# Reading a nanobody interface on a DUF1810 protein, one edit at a time

A phenylalanine on a helix is the residue to notice first on this target, a DUF1810 domain-containing protein from Flavobacterium. It offers a flat aromatic face, and lysines lie on the same surface. The binder is a nanobody.

Target sequence: MHSNIALEKYLQAQENTYLQALSEIKAGKKQSHWIWFIFPTIASRFAPTEYNIKYALQSKQEAIDYLNHPILGQRLIEVTTELFKSPTTNIQDIFPKPDIKKIKACMTLFYKIAPEIDMFQKVIIKYFLAEFDQTTMQLVDNL
Starting nanobody sequence: EVQLVESGGGLVQAGGSLRLSCVASGITIDDLILAWYRQPPGNERDWVATIYKDKTAYADSVKGRFTVSRDNAKNTLYLQMNSLEPEDTATYYCWDVNNEIWGQGTLVTVSS

Predicted structure:
């Protein structure tokens, strides 16, 4: 019950931005501000700034609820698939450096909770030479 | 047409060694990100190792026992598997990450 209400902020943030984010990834270059709610990360992974706090997933269960959400989960898989399909193998061509760390953390989080969805691991292999975000791994196990 | 063909699988006793090969055709491997995966009987494919130029990464379960390498002149990716255990029994696949191409696999069976 409360987890569904907690996810509403992502739907609201994505209402006017998801298609723009998807288009920018398909074009191979992020140009606007959407990293926090398109590629969410686990709580405490990043510095406690306003947007990092607002759009952090608070627990393993909340990440599961996000992925199982009929809109948010499908969008995450779609945007991740388009990121993987980019013709570059250098993620710096697509994202600025602070966002690169969030991509790695987000893919690690969702691979950890749903290893059967191989697209998350494929992004890690392609852009990070299979180096997962160990801090995210530890946080998911402890939250 | 781009193809990857694995070879070198077979039956080996625990503690033994095998070297798998993956020969690429239709593309040169020099700038590719290449990976080995394995699929144990009745299970999902698991990542084993990745190589990009001179950089390598390994799954925890194989670190220290397996070595991935390549020979650009032969257009071939290798997996040297030492200290094999029954849990290493699987079909081993090579994967061209850049083009999303898989080989057909080679079976490794490790007997106790």
């Amino acid at each position: 019950m409360h987890s569904n209400i907690a996810l509403e902020k992502y739907l609201q943030a994505q209402e006017n931005t998801y298609l723009q984010a998807l288009s920018e990834i398909k074009a191979g270059k992020k140009q606007s501000h959407w990293i926090w709610f398109i590629f969410p990360t686990i709580a405490s992974r990043f510095a406690p700034t306003e947007y990092n706090i607002k759009y952090a997933l608070q627990s393993k269960q909340e990440a599961i609820d996000y992925l199982n959400h009929p809109i948010l989960g499908q969008r995450l898989i779609e945007v991740t698939t388009e990121l993987f399909k980019s013709p570059t193998t250098n993620i710096q061509d697509i994202f600025p450096k602070p966002d690169i760390k969030k991509i790695k953390a987000c893919m690690t989080l969702f691979y950890k909770i749903a290893p059967e969805i191989d697209m998350f691991q494929k992004v890690i292999i392609k852009y990070f030479l299979a180096e997962f975000d160990q801090t995210t791994m530890q946080l998911v196990d402890n939250l | 047409e781009v193809q990857l063909v694995e070879s070198g699988g077979g039956l080996v006793q625990a503690g033994g060694s095998l070297r798998l090969s993956c020969v690429a055709s239709g593309i040169t491997i020099d700038d590719l990100i290449l990976a080995w995966y394995r699929q144990p009987p009745g299970n999902e494919r698991d990542w084993v190792a990745t190589i990009y130029k001179d950089k390598t990464a390994y799954a925890d379960s194989v670190k220290g026992r397996f070595t991935v390498s390549r020979d650009n002149a032969k257009n071939t990716l290798y997996l040297q598997m030492n200290s094999l255990e029954p849990e290493d029994t699987a079909t081993y696949y090579c994967w061209d990450v850049n083009n999303e191409i898989w080989g057909q696999g080679t079976l490794v069976t490790v007997s106790s």

That phenylalanine is F84 of the target. In the starting model, the nanobody's W95 and E100, both in CDR3, rest against it. W95 also meets the target's K122 and I125, while V97 (CDR3) and I33 (CDR1) lie against K126. On the other side, W47 (framework), Y52 and K55 (both CDR2) cover I125, L129 and A130.

Structures and outcomes alike are a prediction model's opinion of the interface; nothing here is measured in a laboratory. Each trial modifies the incumbent, the best design so far.

## Trial 1: E100Y

Q: Position 100 sits in CDR3. What happens when its acidic glutamate becomes an aromatic tyrosine?

A: E100Y is far inferior by the score, and the incumbent stays. E100 lies against the target's F84, but with Y100 the model settles on no reliable placement, so there are no new contacts to interpret. One plausible factor is the lost negative charge on a surface that carries lysines.

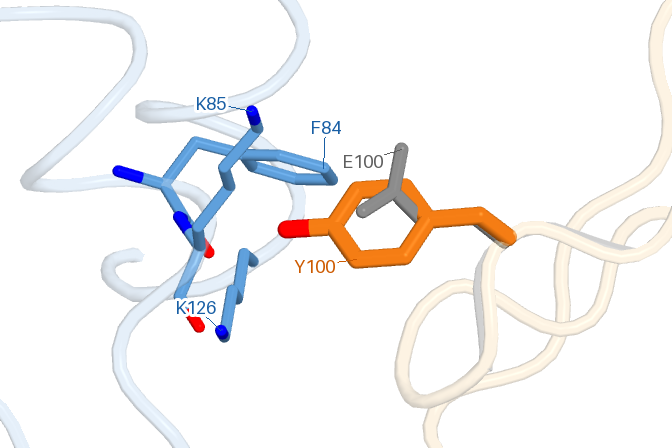
Close-up of E100Y laid onto the earlier design's pose, with the old side chain gray, the new one orange and target residues F84, K85 and K126 blue. The close-ups each come from a single predicted structure, whose polar contacts are dashed; the text follows the consensus of the predictions, so the two can differ.

## Trial 2: A57N

Q: Position 57 is in CDR2, where alanine offers only a methyl group. What does asparagine do there?

A: The edit is computed to be favorable, and N57 is carried forward. A57 has only slight contact with the target's L129 and A130; the N57 side chain hydrogen-bonds to the backbone of both. Elsewhere, V97 gains contact with F84 and Y52 loses L129. The likely benefit is a longer side chain that reaches what alanine cannot.

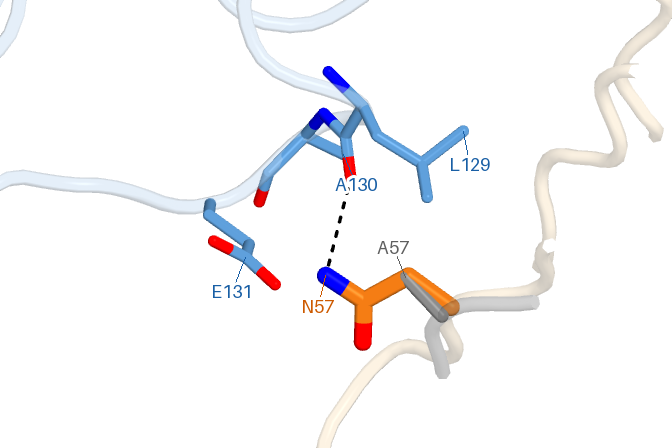
Close-up of A57N with target residues L129, A130 and E131.

## Trial 3: Y52T

Q: Y52 is a CDR2 tyrosine. How does the design fare with the smaller threonine?

A: By the score, Y52T is inferior, so Y52 remains. The tyrosine itself makes only light contact with the target's T89 and L129, and T52 keeps just a light touch on L129. I33 also loses its contact with K126. Less side chain to cover the surface may be part of the reason.

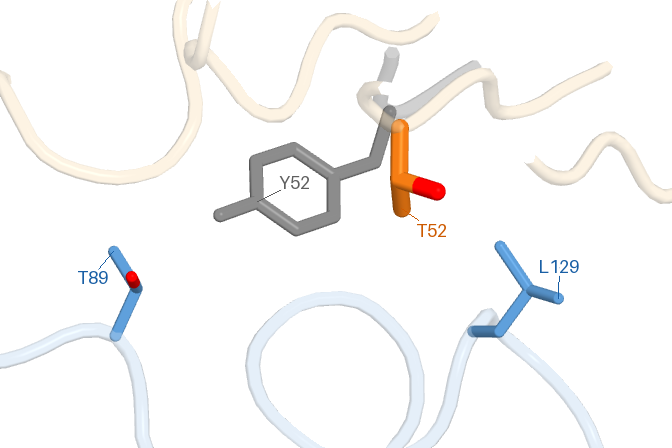
Close-up of Y52T with target residues T89 and L129.

## Trial 4: E100D

Q: Back to position 100 in CDR3. Aspartate keeps glutamate's charge on a shorter side chain. What does that change?

A: E100D is superior by the score and joins the incumbent. D100 still rests against F84 and now forms a salt bridge with the target's K122. Y37, in the framework, gains a hydrogen bond to Q121, while V97 loses F84. The shorter acid probably suits the lysine better here, though the shifts elsewhere may contribute.

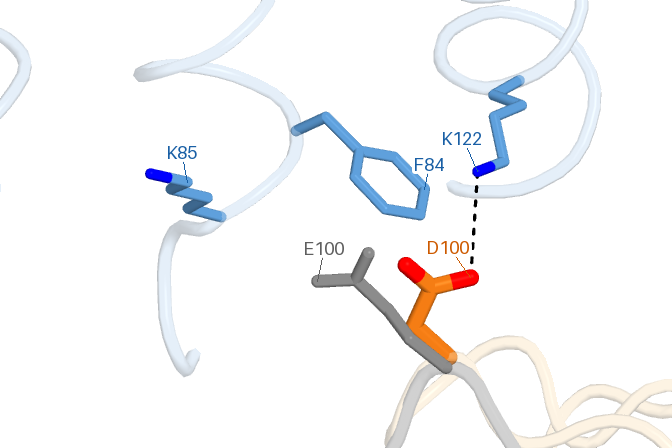
Close-up of E100D with target residues F84, K85 and K122.

## Trial 5: D100S

Q: Serine is also small and polar, but neutral. Can it stand in for D100?

A: The swap is computed to be strongly unfavorable, and D100 stays. The salt bridge with K122 disappears, and S100 only grazes F84. Serine has no charge to offer the lysine, which is the likeliest explanation.

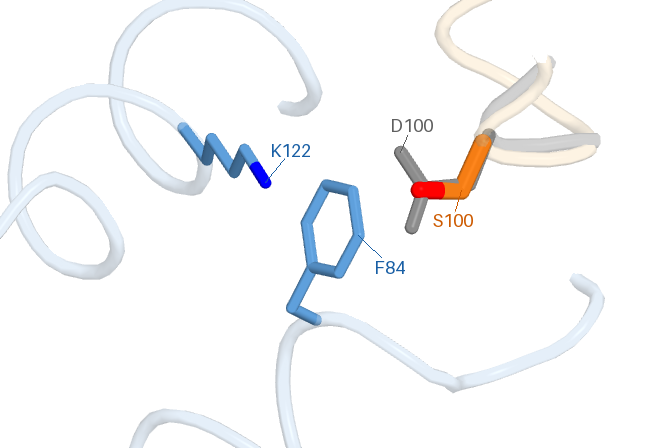
Close-up of D100S with target residues F84 and K122.

## Trial 6: I33W

Q: I33, in CDR1, is a mid-sized greasy residue. What follows from putting tryptophan there?

A: Far inferior by the score, I33W is dropped. I33 sits against the target's T89 and K126; with W33, the model finds no placement it trusts. Tryptophan is much larger than isoleucine, so crowding is a reasonable guess, but there is no dependable pose to check it against.

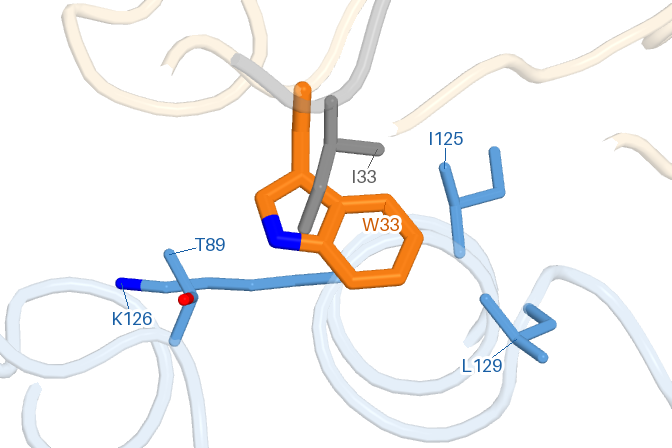
Close-up of I33W with target residues T89, I125, K126 and L129.

## Trial 7: N98Y

Q: N98 is a CDR3 asparagine. What does a tyrosine bring at this position?

A: N98Y is computed to be highly unfavorable, and N98 is kept. Yet the contacts grow: N98 just brushes T89, whereas Y98 lies against the target's P87 and T89 and its side chain hydrogen-bonds to the backbone of P87. I33 also gains L129. The contacts do not explain this result, a reminder that more of them need not mean a better prediction.

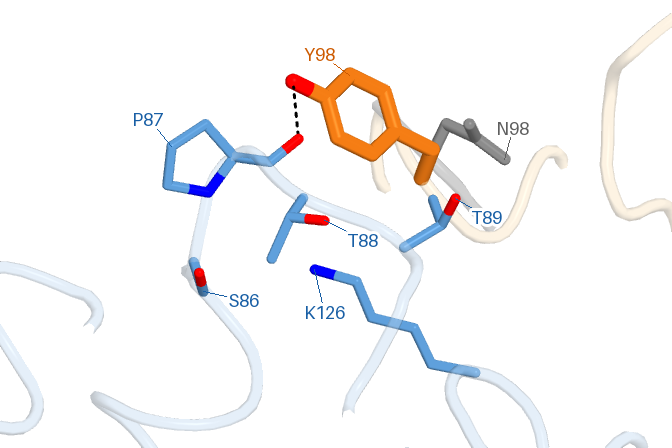
Close-up of N98Y with target residues S86, P87, T88, T89 and K126.

## Trial 8: T50P

Q: T50 opens CDR2 with a small side chain bearing a hydroxyl. What does proline do in its place?

A: This edit is superior by the score, and P50 enters the incumbent. T50 meets only L129; P50 meets I125, L129 and A130. Around it, E44 gains the target's E116, W47 gains F132, and Y37 trades I125 for Q121, while K55 loses L129. A compact, nonpolar side chain plausibly suits this largely nonpolar patch.

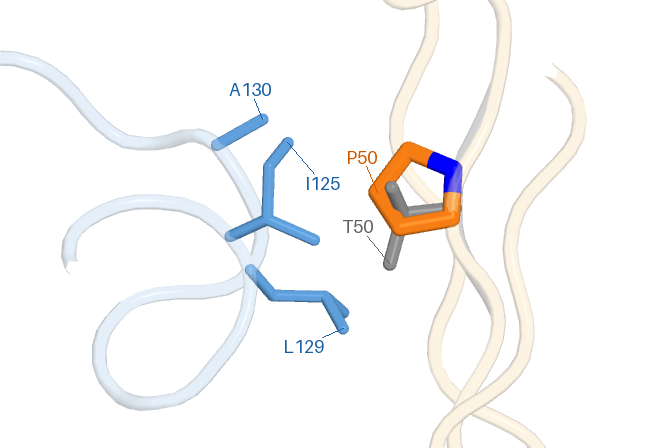
Close-up of T50P with target residues I125, L129 and A130.

## Trial 9: T28K

Q: T28 belongs to CDR1. Does a positive charge matter there?

A: T28K comes out level with the incumbent, which stays unchanged. Neither T28 nor K28 has a steady contact with the target, so a neutral result is unsurprising.

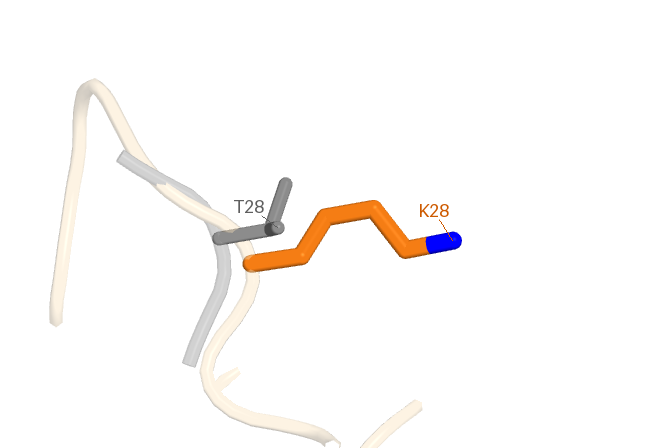
Close-up of T28K, with no target residue close enough to be drawn.

## Trial 10: V97K

Q: V97 is a nonpolar CDR3 residue. How does lysine fare in its position?

A: Very poorly: V97K is far inferior by the score, and V97 remains. The valine nestles against the target's F84 and K126, while K97 leaves the model without a trustworthy pose. Bringing a positive charge toward K126, itself positive, is a likely problem.

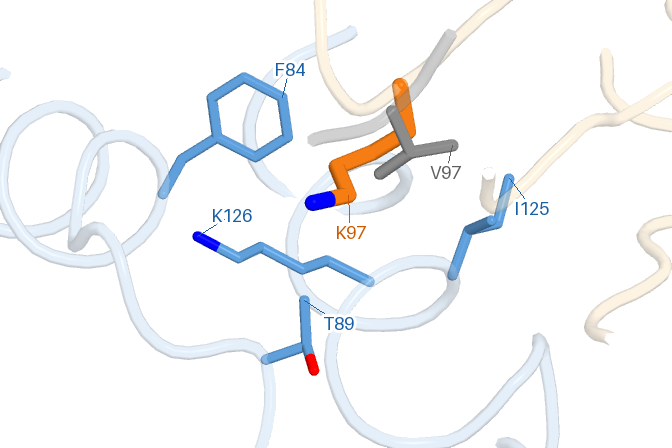
Close-up of V97K with target residues F84, T89, I125 and K126.

## Trial 11: I33F

Q: Phenylalanine is larger than isoleucine but smaller than tryptophan. What is its effect at position 33?

A: I33F is computed to be unfavorable, so I33 holds its place in CDR1. F33 keeps K126 and adds I125 and L129, but gives up T89, and N57 loses its packing against A130. The larger ring may disturb its surroundings more than its new contacts repay.

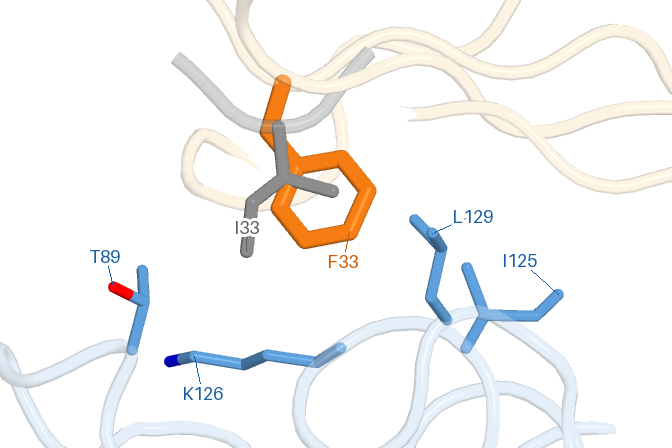
Close-up of I33F with target residues T89, I125, K126 and L129.

## Trial 12: D100Q

Q: Glutamine is polar and longer than aspartate, but uncharged. What happens at position 100?

A: By the score, D100Q is inferior, and D100 stays. Q100 still reaches F84 but has no salt bridge with K122. Y52 gains L129, while Y37 loses Q121, E44 loses E116 and W95 loses I125. Missing charge is again the simplest reading.

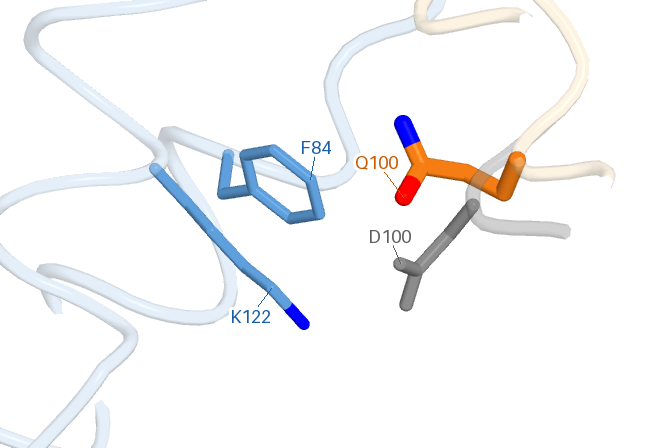
Close-up of D100Q with target residues F84 and K122.

## Trial 13: P50F

Q: P50 is compact and nonpolar. Is a bulkier nonpolar residue, phenylalanine, an improvement in CDR2?

A: No, P50F is inferior by the score, and the proline is retained. F50 meets the same three target residues, I125, L129 and A130. The differences lie nearby: Y37 swaps Q121 for I125, and W47 loses F132. The extra bulk may be what displaces these neighbors.

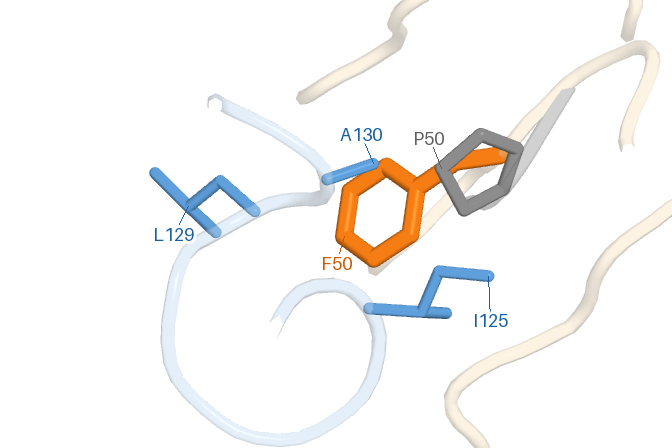
Close-up of P50F with target residues I125, L129 and A130.

## Trial 14: D100W

Q: F84 is aromatic, and so is tryptophan. How does that pairing work out at position 100?

A: D100W is computed to be severely unfavorable, and the incumbent keeps D100. W100 does lie against F84 and adds the target's M119, but the salt bridge with K122 is gone and P50 loses I125. Aromatic contact apparently does not make up for the missing charge.

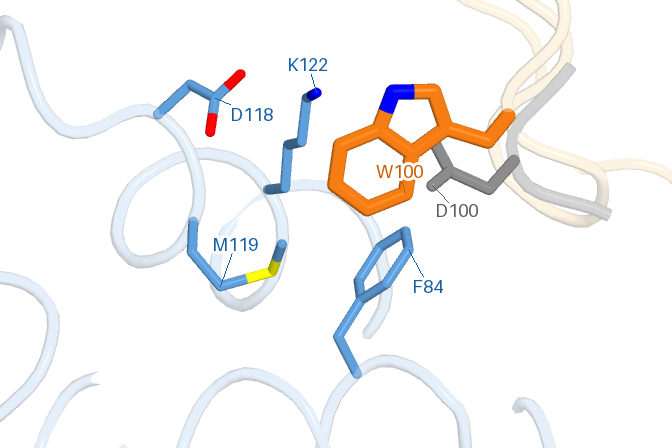
Close-up of D100W with target residues F84, D118, M119 and K122.

## Trial 15: N57V

Q: Valine cannot hydrogen-bond through its side chain. What becomes of position 57 in CDR2?

A: N57V scores about even with the incumbent, which stays. The side-chain hydrogen bonds to the backbone of L129 and A130 vanish, but V57 packs against both residues. Y52 and K55 gain L129, and K55 forms a salt bridge with the target's E131. Nonpolar packing and these neighboring gains may offset the lost bonds.

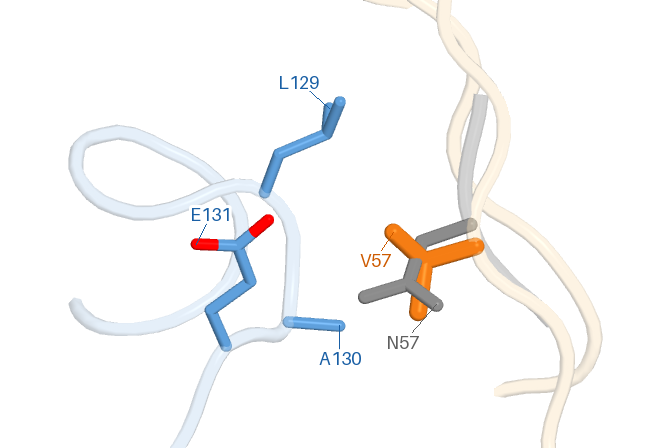
Close-up of N57V with target residues L129, A130 and E131.

## Trial 16: V97I

Q: Isoleucine is valine with one more carbon. Does that matter at position 97?

A: V97I is inferior by the score, so V97 is kept in CDR3. I97 meets the same target residues, F84 and K126. Elsewhere, D100 loses its packing on F84, and Y37 trades Q121 for I125. The edited residue's own contacts do not account for the drop; the slight extra size may disturb its neighbors.

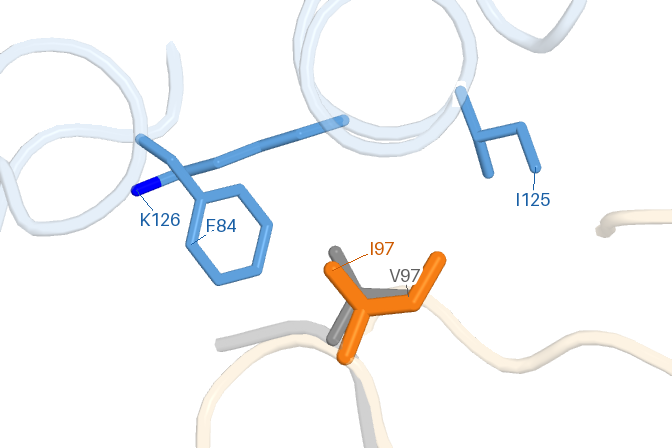
Close-up of V97I with target residues F84, I125 and K126.

## Trial 17: P50G

Q: Glycine has no side chain beyond a hydrogen. What does it do in place of P50?

A: P50G is computed to be unfavorable, and P50 stays. G50 retains only faint contact with L129, having lost I125 and A130. N57 gains L129 and Y37 gains I125, but the contacts of Y37 with Q121, E44 with E116 and W47 with F132 all go. Too little side chain to cover the patch is a sensible inference.

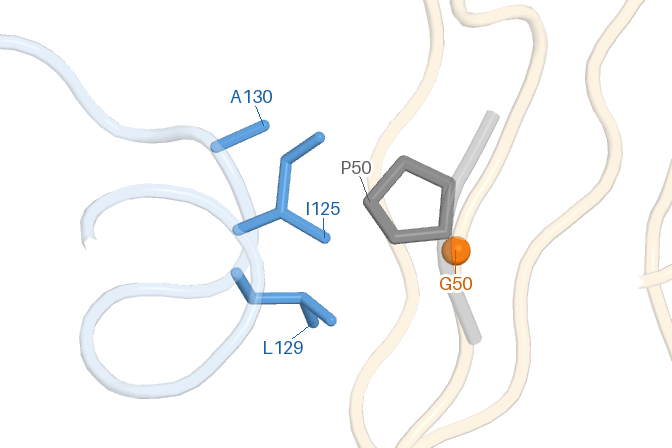
Close-up of P50G with target residues I125, L129 and A130.

## Trial 18: N57M

Q: Methionine is long, flexible and nonpolar. How does it compare with N57?

A: The two are nearly indistinguishable by the score, and the incumbent keeps N57. M57 loses the hydrogen bonds to the backbone of L129 and A130 but still packs against A130, and Y52 gains L129. Those contacts may compensate for the lost bonds.

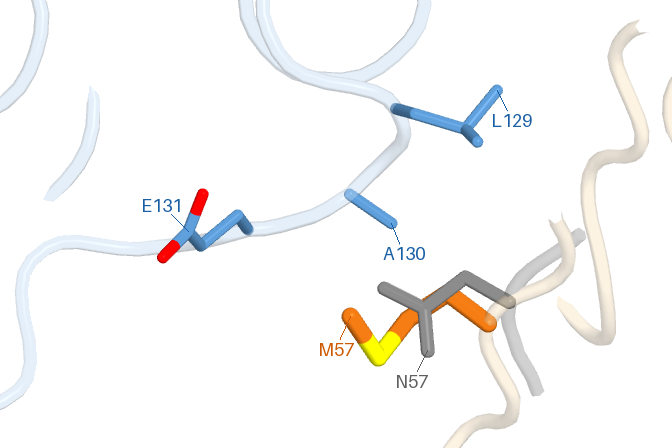
Close-up of N57M with target residues L129, A130 and E131.

## The overall best design

The best design carries three edits, A57N, E100D and T50P, and is computed to be far superior to the start.

Final nanobody sequence: EVQLVESGGGLVQAGGSLRLSCVASGITIDDLILAWYRQPPGNERDWVAPIYKDKTNYADSVKGRFTVSRDNAKNTLYLQMNSLEPEDTATYYCWDVNNDIWGQGTLVTVSS

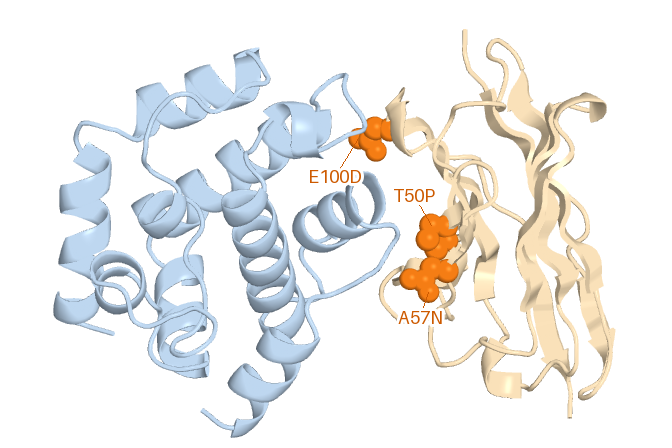
The whole final complex, with the target pale blue, the binder pale orange and the side chains that differ from the start shown as orange spheres.

## What this target wants from a binder

The predictions favor a short acid at position 100, beside F84 and within reach of K122. Aspartate outscores glutamate, and every neutral replacement tried there does worse, even those that keep touching F84.

Position 50 calls for something compact and nonpolar against I125, L129 and A130: proline is preferred to threonine, glycine and phenylalanine. Position 57 is more tolerant. Asparagine improves on alanine, yet valine and methionine do about as well as asparagine, so reach seems to matter more than the hydrogen bonds.

At positions 33 and 97, keep isoleucine and valine. Larger aromatics at 33 do worse, as do lysine and even isoleucine at 97. Y52 is also worth keeping over threonine, and N98 over tyrosine, though the contacts leave the latter unexplained.

W95 and W47 supply broad aromatic contact in the final model, with Y37 and E44 alongside, but none of these four was varied, so their importance is inferred from contacts alone. The things to avoid are losing the charge near K122, adding a positive one near K126, and adding bulk simply to gain contacts.